# An antibody interface with a sugar binding domain

The target is a glycosyl hydrolases family 2 sugar binding domain-containing protein from Planctomycetota.

Target sequence: MDRHRIYLRQPWIVSESREGKILQRRFHTPSGLTDRSRVWLILESVPAPADVQLNGRMISLEENRPNGGDQSVYRADITDLLDTSSNLVIIRFHFREASSQFGSVRKGSEELPGVGGKVYLEIWET

Starting antibody Fv, heavy chain (HC) and light chain (LC), each numbered sequentially: VH: EVQLVESGGGLIQPGGSLRLSCSASEFTFSNSIMTWVRQAPGKGLEWVSIIFYGGNTNYADSVKGRFSISRDDSRNTLYLQMNSLRAEDTAVYYCAREHLGDDPESVDFALGIWGQGTMVTVSS VL: QSALTQPPSASGSPGQSVTISCTGTRSDVGDYNNLSWYQQHPGKAPKLIISEVSKRPSGVPARFSGSKSGNRASLTVSGLQTEDEADYYCSSYNLWSNKGVFGTGTKVTVL

Co-folded model of the target and the binder:
Amino acid sequence: MDRHRIYLRQPWIVSESREGKILQRRFHTPSGLTDRSRVWLILESVPAPADVQLNGRMISLEENRPNGGDQSVYRADITDLLDTSSNLVIIRFHFREASSQFGSVRKGSEELPGVGGKVYLEIWET
Amino acid sequence: EVQLVESGGGLIQPGGSLRLSCSASEFTFSNSIMTWVRQAPGKGLEWVSIIFYGGNTNYADSVKGRFSISRDDSRNTLYLQMNSLRAEDTAVYYCAREHLGDDPESVDFALGIWGQGTMVTVSS
Amino acid sequence: QSALTQPPSASGSPGQSVTISCTGTRSDVGDYNNLSWYQQHPGKAPKLIISEVSKRPSGVPARFSGSKSGNRASLTVSGLQTEDEADYYCSSYNLWSNKGVFGTGTKVTVL
Repeated sequence: MDRHRIYLRQPWIVSESREGKILQRRFHTPSGLTDRSRVWLILESVPAPADVQLNGRMISLEENRPNGGDQSVYRADITDLLDTSSNLVIIRFHFREASSQFGSVRKGSEELPGVGGKVYLEIWET
Repeated sequence: EVQLVESGGGLIQPGGSLRLSCSASEFTFSNSIMTWVRQAPGKGLEWVSIIFYGGNTNYADSVKGRFSISRDDSRNTLYLQMNSLRAEDTAVYYCAREHLGDDPESVDFALGIWGQGTMVTVSS
Repeated sequence: QSALTQPPSASGSPGQSVTISCTGTRSDVGDYNNLSWYQQHPGKAPKLIISEVSKRPSGVPARFSGSKSGNRASLTVSGLQTEDEADYYCSSYNLWSNKGVFGTGTKVTVL
């Protein structure tokens, strides 16, 4: 079945601390979802996230290493956690993690500001 | 013009209960983060409770277990159920809607729209 | 648990500047950009004047500005006008505990 991606592009609100960065963003629930749809939150090419929160609720991410573990992908099935219209995602990254990449700040960019990597929804039809 | 209107305040004895309501006059706010804030007479503002998209909630420690925030999307109304009321709960209670900034993707937890408040007096 | 500390009062003459501090902990102020300022005239509801440390919502005069350094946020009212006489509150929101906190409030008097 086809997979559809929706990137959570800039802008993100960025907060900086001695312990790391916190990124927060609202996004709309994808249109056209059916009872057969699953929506995954995907963090790709990012440092290991310390914590992720959706709509005020902490969520657990699976770590996945496609193609032999060269690069980690962090993901969660959020289908049953989505609101009907608006959602708030908050991601915290520790500065002391192994990230050496810094993303540019640019509206519309797929790249996370100051962190690098990407966050997107992936919609699966079964 | 967007307005929020609180109601349900009044005089109540300690240990009693009240339910406050907050309604919107010119918008549907079912998909907004909403907050209750209170202000005791002559005192400062105190954060009370929040409800997120999807209905998750949180409370100040001083009211947790006694107050319950909820939302009825069919009535476009926010509620604060207040139980086991104490004298220190005496305050004007405001409902407030999240600030919607220039970027619709941004949520900053500021409170952009406030009602006029409703007075709750807890006294024997 | 930690209230944000503000001076109880501040004053200035028309046309002068007044700066109000808002001091908290790292977890209240230093770590977050979810910091806002509210103006409250007597008998009225609060009004948002600064969001996200330094952003002015539409309709707020440019004479209001905000900044942050370390655990201290500041609101500056330049070109002070008589209608600026009010109570001012800072507020922050902790992203993980999902709780807000307000400052102790500052009464600004225009002399």

All structures and outcomes here are computed predictions, and none has been tested experimentally.

## The heavy-chain loops

Design 1 changes HC tyrosine 53 to threonine and HC glutamate 105 to glutamine. HC Tyr53, in CDR-H2, packs against the target's Arg26, Asp83, Ser86, Asn87 and Leu88. HC Glu105, in CDR-H3, rests on target Pro11 and Arg25 and forms a backbone hydrogen bond with Arg26. The variant shows greatly reduced predicted binding relative to the template, the best design so far. No reliable pose emerges, perhaps because threonine cannot cover the surface that the ring does.

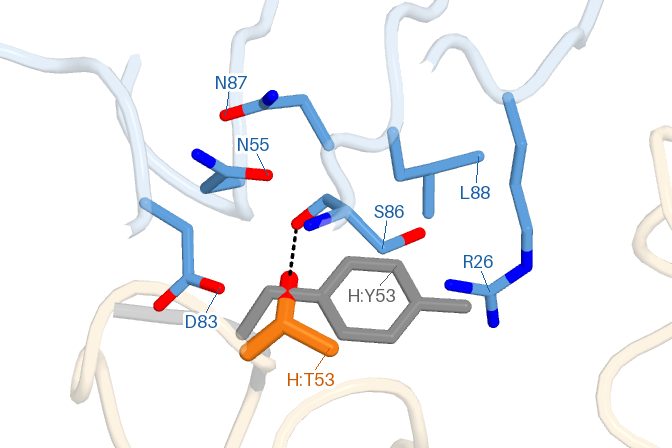
HC tyrosine 53 to threonine near Arg26, Asp83 and Leu88, with the old side chain gray, the new one orange and target residues blue. These views use one predicted model apiece and draw its polar contacts as dashes; some don't hold up in repeat predictions, and the text doesn't count them.

Design 2 pairs HC glutamate 105 to glutamine with HC valine 107 to leucine. HC Val107 hydrogen-bonds through its backbone to target Gln24 and packs on Arg26 and Leu88. Predicted binding is essentially flat, and the template stays. HC Gln105 trades Pro11 for a hydrogen bond to the Arg9 backbone, while HC Leu107 keeps Leu88 but leaves Arg26. Both backbone bonds survive, which may explain the tolerance and points to HC position 53 as the problem in design 1.

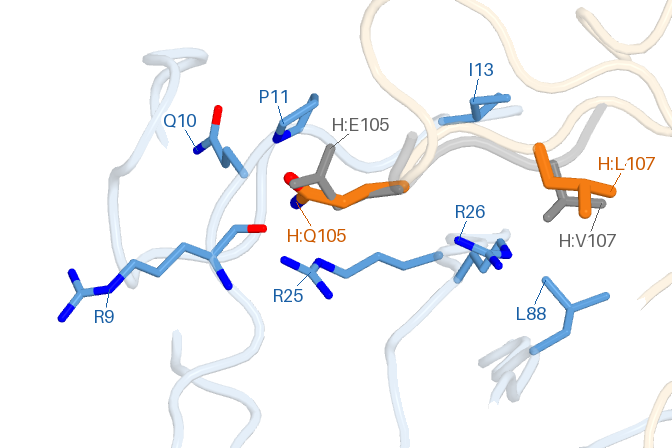
HC glutamate 105 to glutamine and HC valine 107 to leucine, with target Arg9, Pro11, Arg25, Arg26 and Leu88.

Design 3 changes HC asparagine 31 to glutamine and HC asparagine 56 to aspartate. HC Asn31, in CDR-H1, hydrogen-bonds to target Ser85, and HC Asn56, in CDR-H2, to the backbone of Asn55. The pair is predicted to be a large loss for binding, and the complex cannot be placed with confidence. Aspartate cannot donate a hydrogen bond as asparagine does, and glutamine may overreach, but either could be responsible.

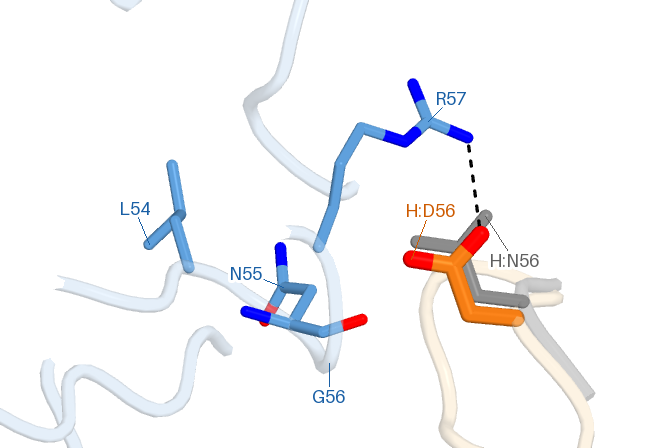
HC asparagine 56 to aspartate beside target Asn55, Gly56 and Arg57.

Design 4 changes HC tyrosine 53 to serine and HC glycine 54 to threonine. The tyrosine covers the target's Arg26 and Leu88 patch, and the glycine backbone bonds to Asp83. The variant shows much weaker predicted binding, with no dependable pose. Serine offers little packing surface, and branched threonine may strain a loop shaped around glycine.

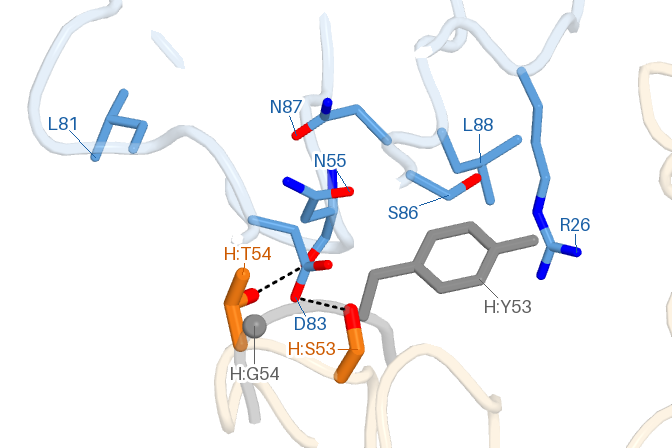
HC tyrosine 53 to serine and HC glycine 54 to threonine, near target Arg26, Asp83 and Leu88.

## The light-chain loops and their heavy-chain neighbors

Design 5 changes LC asparagine 33 to alanine and LC tryptophan 96 to phenylalanine. LC Asn33, in CDR-L1, hydrogen-bonds to the target's Val14 backbone and, through its own backbone, to Ser15. LC Trp96, in CDR-L3, packs on Asp51, Met58 and Arg92. Computed binding is up, and this design becomes the template. LC Ala33 makes no lasting contact, while LC Phe96 exchanges Met58 for Ile22. The lost hydrogen bonds appear dispensable, but the contacts do not explain the gain.

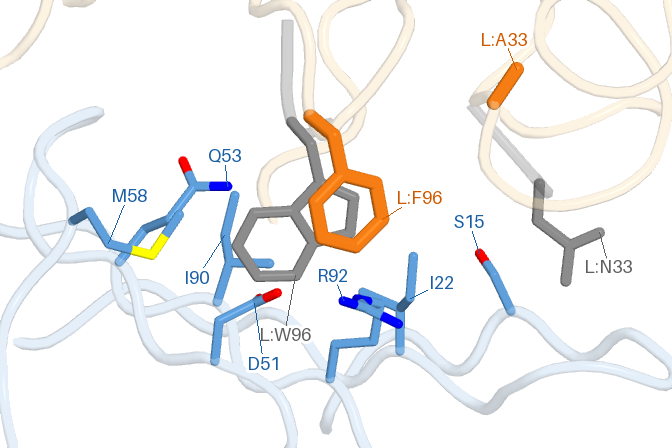
LC tryptophan 96 to phenylalanine and LC asparagine 33 to alanine, with target Ser15, Ile22, Asp51, Met58 and Arg92.

Design 6 changes HC phenylalanine 52 to leucine and HC glutamate 98 to arginine. HC Phe52 lies against the target loop at Asn55 and Gly56, and HC Glu98, in CDR-H3, grazes Arg26. In the model, the pair is a heavy loss for binding and leaves the pose uncertain. An arginine would plausibly repel target Arg26, and leucine lacks a flat face to lay against the loop.

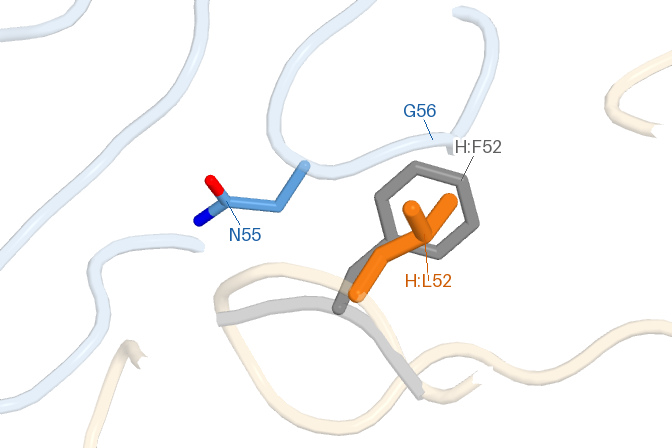
HC phenylalanine 52 to leucine by target Asn55 and Gly56, with the variant laid onto the template's pose.

Design 7 changes LC tyrosine 32 to lysine and LC asparagine 34 to glutamine. In CDR-L1, the tyrosine packs on target Ile22 and the asparagine hydrogen-bonds to Gln24. The variant shows sharply reduced predicted binding and no trustworthy pose. Lysine is probably a poor partner for nonpolar Ile22, and the longer amide may miss Gln24.

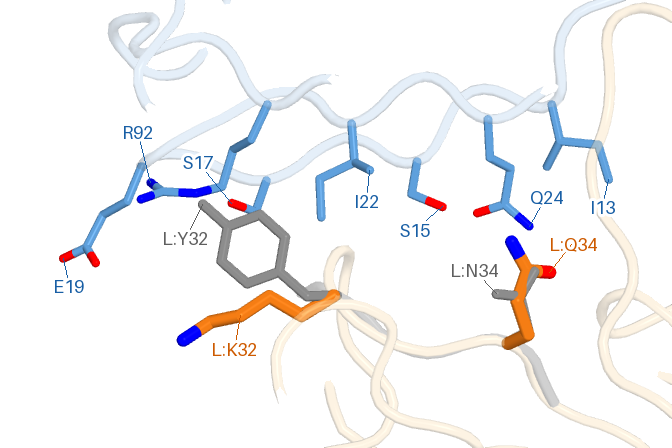
LC tyrosine 32 to lysine and LC asparagine 34 to glutamine near target Ile22 and Gln24, with the variant laid onto the template's pose.

Design 8 changes HC valine 107 to arginine and LC asparagine 34 to glycine. Both original residues bond to target Gln24, and the valine also packs on Arg26 and Leu88. Predicted binding is far down, and the model settles on no clear pose. HC position 107 accepts leucine, so a long, positive side chain beside Arg26 is a likely fault. Glycine also removes the LC amide that meets Gln24.

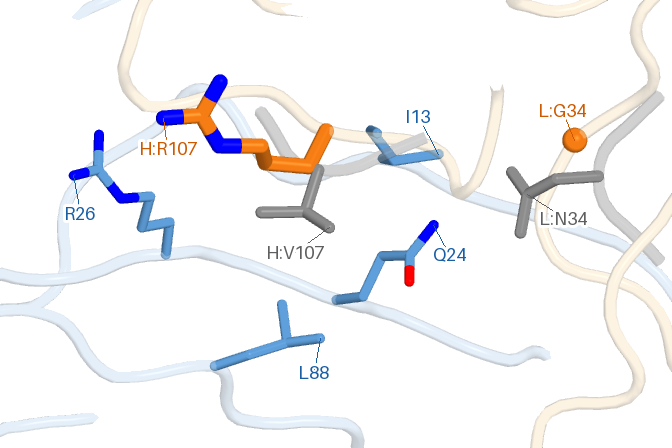
HC valine 107 to arginine and LC asparagine 34 to glycine, with target Gln24, Arg26 and Leu88.

## CDR-H2 and the Arg26 patch

Design 9 changes HC tyrosine 53 to phenylalanine and LC asparagine 34 to serine, altering the ring on target Arg26 and Leu88 and the amide bonded to Gln24. The pair amounts to a large predicted loss for binding. HC Phe53 keeps the old packing and adds Asn55, but LC Ser34 has no stable contact. HC Asn31 gains a backbone bond to Arg26, while CDR-H3 loses its HC Asp103 salt bridge to Lys107, its HC Pro104 bond to Arg26 and its packing on Arg25. Small substitutions may thus unsettle a neighboring loop.

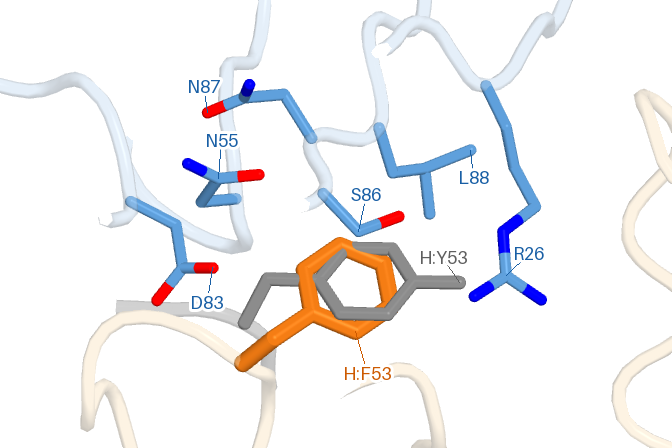
HC tyrosine 53 to phenylalanine among target Arg26, Asn55, Asp83 and Leu88.

Design 10 combines HC tyrosine 53 to phenylalanine with LC phenylalanine 96 to tryptophan. The tyrosine occupies the Arg26 patch, and LC Phe96 touches target Ile22, Asp51 and Arg92. The variant shows greatly reduced modelled binding. HC Phe53 gains Asn55 but leaves Asp83, LC Trp96 meets Glu19, Ile22 and Arg92, and HC Asn56 switches from Gly56 to Arg57. CDR-H3 again loses the Lys107 salt bridge and the HC Pro104 bond. Because both designs share these losses, the tyrosine hydroxyl may help hold this region in place.

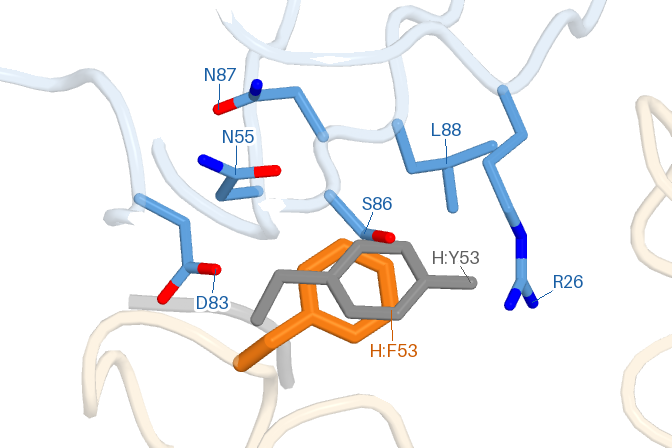
HC tyrosine 53 to phenylalanine, with target Arg26, Ser86, Asn87 and Leu88.

Design 11 changes HC tyrosine 53 to aspartate and LC glutamate 52 to glycine. The tyrosine packs between target Arg26 and Asp83, and LC Glu52, in CDR-L2, rests on Ile13. Expected binding is steeply down, with no credible pose. Aspartate removes the ring and puts negative charge near Asp83, while glycine leaves no side chain to cover Ile13. Both may contribute.

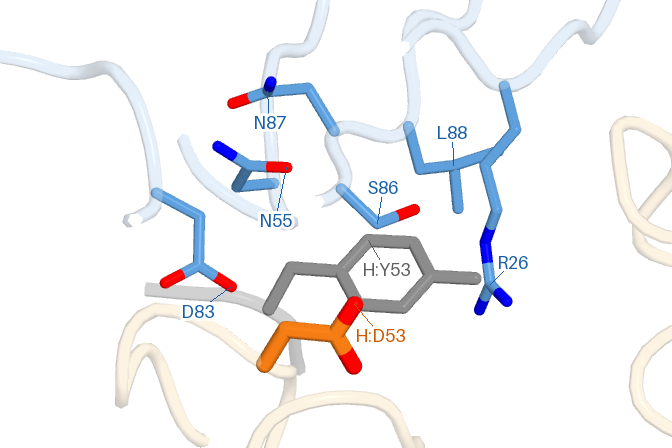
HC tyrosine 53 to aspartate near target Arg26, Asp83 and Leu88.

Design 12 changes HC tyrosine 53 to glutamine and HC valine 107 to leucine. Both original residues pack on target Arg26 and Leu88. The model reads the pair as a large loss for binding and cannot fix its orientation. Since the leucine is tolerated in design 2, the likelier cause is glutamine, which can hydrogen-bond but lacks the broad aromatic face.

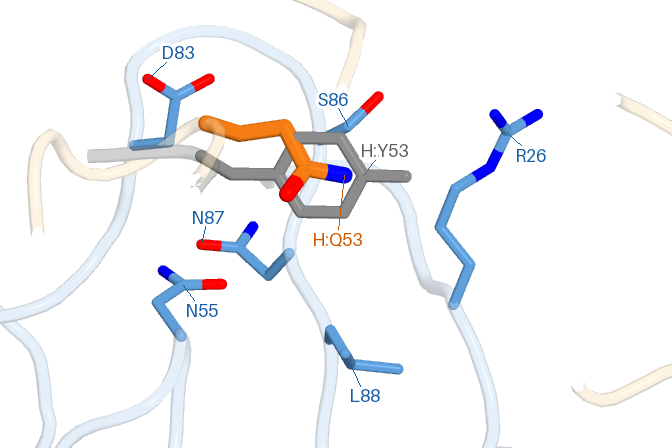
HC tyrosine 53 to glutamine near target Arg26 and Leu88, with the variant laid onto the template's pose.

## Contacts across the target's strands

Design 13 changes LC glutamate 52 to leucine and LC phenylalanine 96 to tryptophan. The glutamate lies on target Ile13, and the phenylalanine on Ile22, Asp51 and Arg92. The variant shows improved predicted binding and becomes the template. LC Leu52 stays on Ile13, and LC Trp96 spreads over Asp51, Gln53, Met58, Ile90 and Arg92. HC Phe52 gains Leu88, while HC Asn56 loses its bond to Gly56. Leucine probably suits Ile13 better than a charged group, though the larger ring may share the credit. Tryptophan's presence here also supports blaming HC Phe53 in design 10.

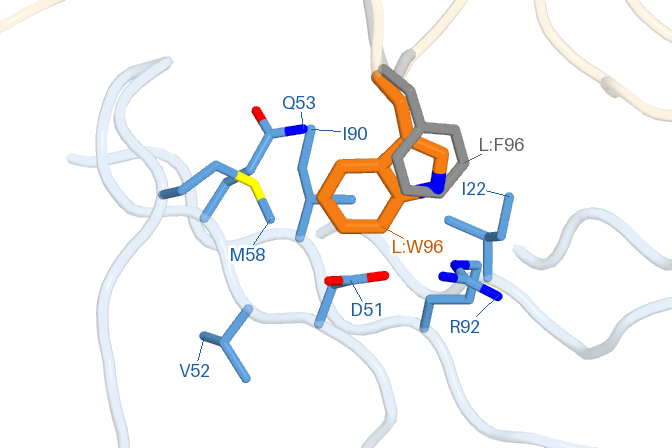
LC phenylalanine 96 to tryptophan, with target Asp51, Gln53, Met58, Ile90 and Arg92.

Design 14 changes HC glutamate 105 to glutamine and LC asparagine 34 to serine. The glutamate contacts target Pro11, Arg25 and Arg26, while the asparagine only brushes Ser15 and Gln24 in this template. Predicted binding is down, so the template is kept. HC Gln105 leaves Pro11, and LC Ser34 just grazes Gln24. CDR-H2 shifts too, with HC Phe52 leaving Leu88 and HC Tyr53 leaving Arg26. Glutamine is tolerated in design 2, so serine is the stronger suspect, although the templates differ.

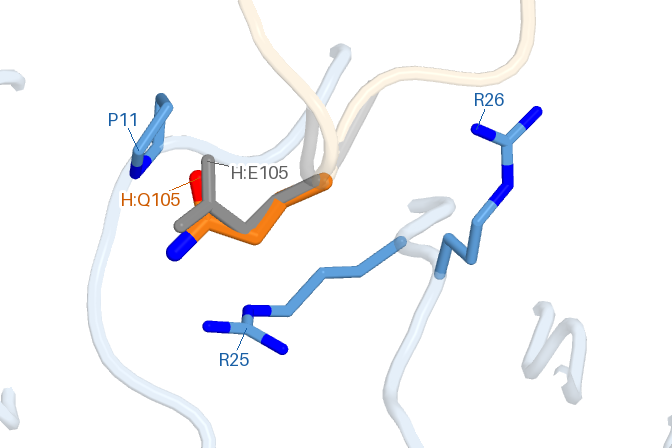
HC glutamate 105 to glutamine beside target Pro11, Arg25 and Arg26.

Design 15 changes HC aspartate 108 to glutamate and LC tyrosine 32 to valine. HC Asp108, in CDR-H3, lightly touches target Ile13 and Gln24, and LC Tyr32 packs on Ile22. The pair is a major computed loss for binding. Neither new residue holds a contact, and HC Phe52 loses Leu88. Valine may be too short to reach Ile22, and the longer glutamate may disturb CDR-H3.

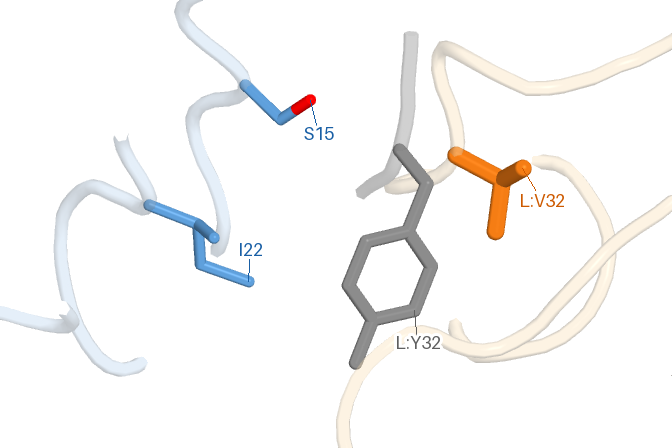
LC tyrosine 32 to valine near target Ser15 and Ile22.

Design 16 changes HC proline 104 to tryptophan and HC serine 106 to asparagine, both in CDR-H3. The proline backbone bonds to target Arg26, and the serine rests on Ile13. The variant shows improved predicted binding and becomes the template. HC Trp104 keeps the backbone bond and adds packing on Arg26, Phe27 and His28. HC Asn106 stays on Ile13, and LC Leu95 gains Ile90. The newly covered strand surface is a plausible reason, although neither substitution is tested alone.

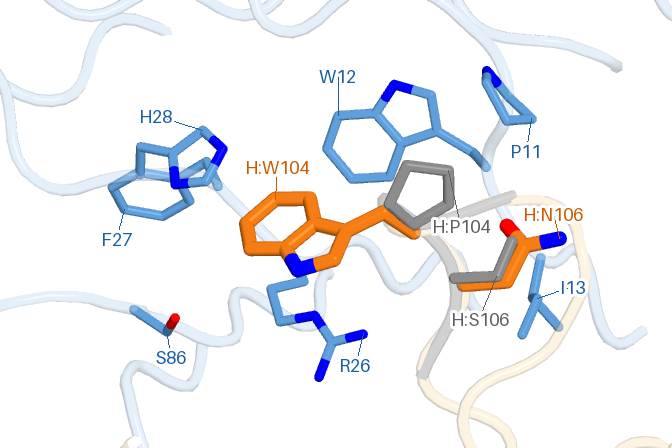
HC proline 104 to tryptophan and HC serine 106 to asparagine, with target Ile13, Arg26, Phe27 and His28.

Design 17 changes HC phenylalanine 109 to valine and LC aspartate 31 to glutamate. HC Phe109, in CDR-H3, packs on target Leu88 and Ile90, and LC Asp31, in CDR-L1, hydrogen-bonds to Ser17. Predicted binding is far down. HC Val109 makes no persistent contact, LC Glu31 moves against Glu16, and CDR-H2 loses packing on Asn55, Gly56 and Asp83. An uncovered hydrophobic patch and neighboring negative charges probably outweigh the new contacts at Pro11 and Gln53.

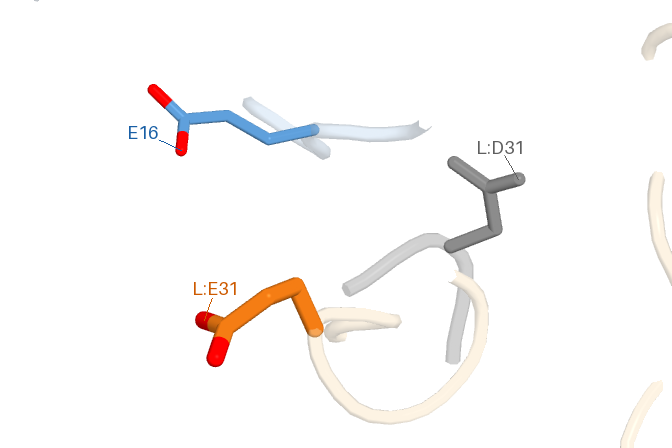
LC aspartate 31 to glutamate beside target Glu16, with the old binder laid onto the new pose.

## The interface as a whole

Design 16 is the best overall, with a confidently modelled interface and much better predicted binding than the start. It carries LC Ala33, LC Leu52, HC Trp104 and HC Asn106, with LC position 96 restored to tryptophan.

Its sequence is: VH: EVQLVESGGGLIQPGGSLRLSCSASEFTFSNSIMTWVRQAPGKGLEWVSIIFYGGNTNYADSVKGRFSISRDDSRNTLYLQMNSLRAEDTAVYYCAREHLGDDWENVDFALGIWGQGTMVTVSS VL: QSALTQPPSASGSPGQSVTISCTGTRSDVGDYANLSWYQQHPGKAPKLIISLVSKRPSGVPARFSGSKSGNRASLTVSGLQTEDEADYYCSSYNLWSNKGVFGTGTKVTVL

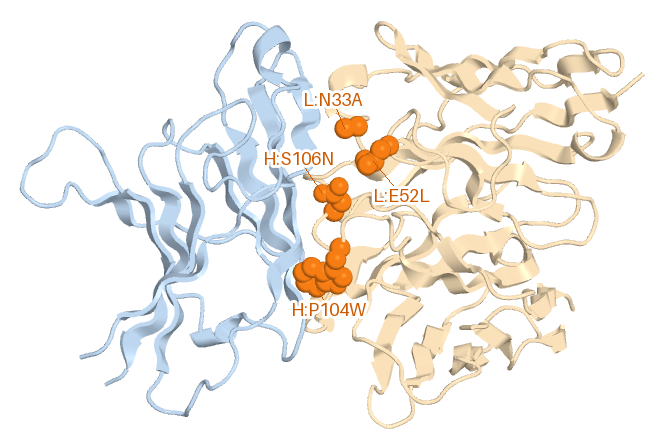
The whole final complex, with the target pale blue, the binder pale orange and side chains that differ from the start as orange spheres.

Because every design changes two residues, preferences at single positions remain inferences. The predictions favor a close fit around target Arg26. In the best design, HC Tyr53 packs on it and hydrogen-bonds to it, HC Glu98 forms a salt bridge with it, and HC Trp104 extends from it onto Phe27 and His28. Backbone bonds from HC positions 104, 105 and 107 hold CDR-H3 along the same strand.

The predictions also favor nonpolar cover for the exposed strands: HC Phe109 on Leu88 and Ile90, valine or leucine at HC position 107, LC Leu52 on Ile13, and an aromatic ring at LC position 96 near Asp51 and Arg92. HC Phe52 and LC Tyr32 are best kept, as are the short polar residues HC Asn56, LC Asp31 and LC Asn34, and the HC Asp103 salt bridge to Lys107. They disfavor replacing HC Tyr53, even with phenylalanine, bringing positive charge near Arg26, and trading these aromatic rings for small or aliphatic side chains.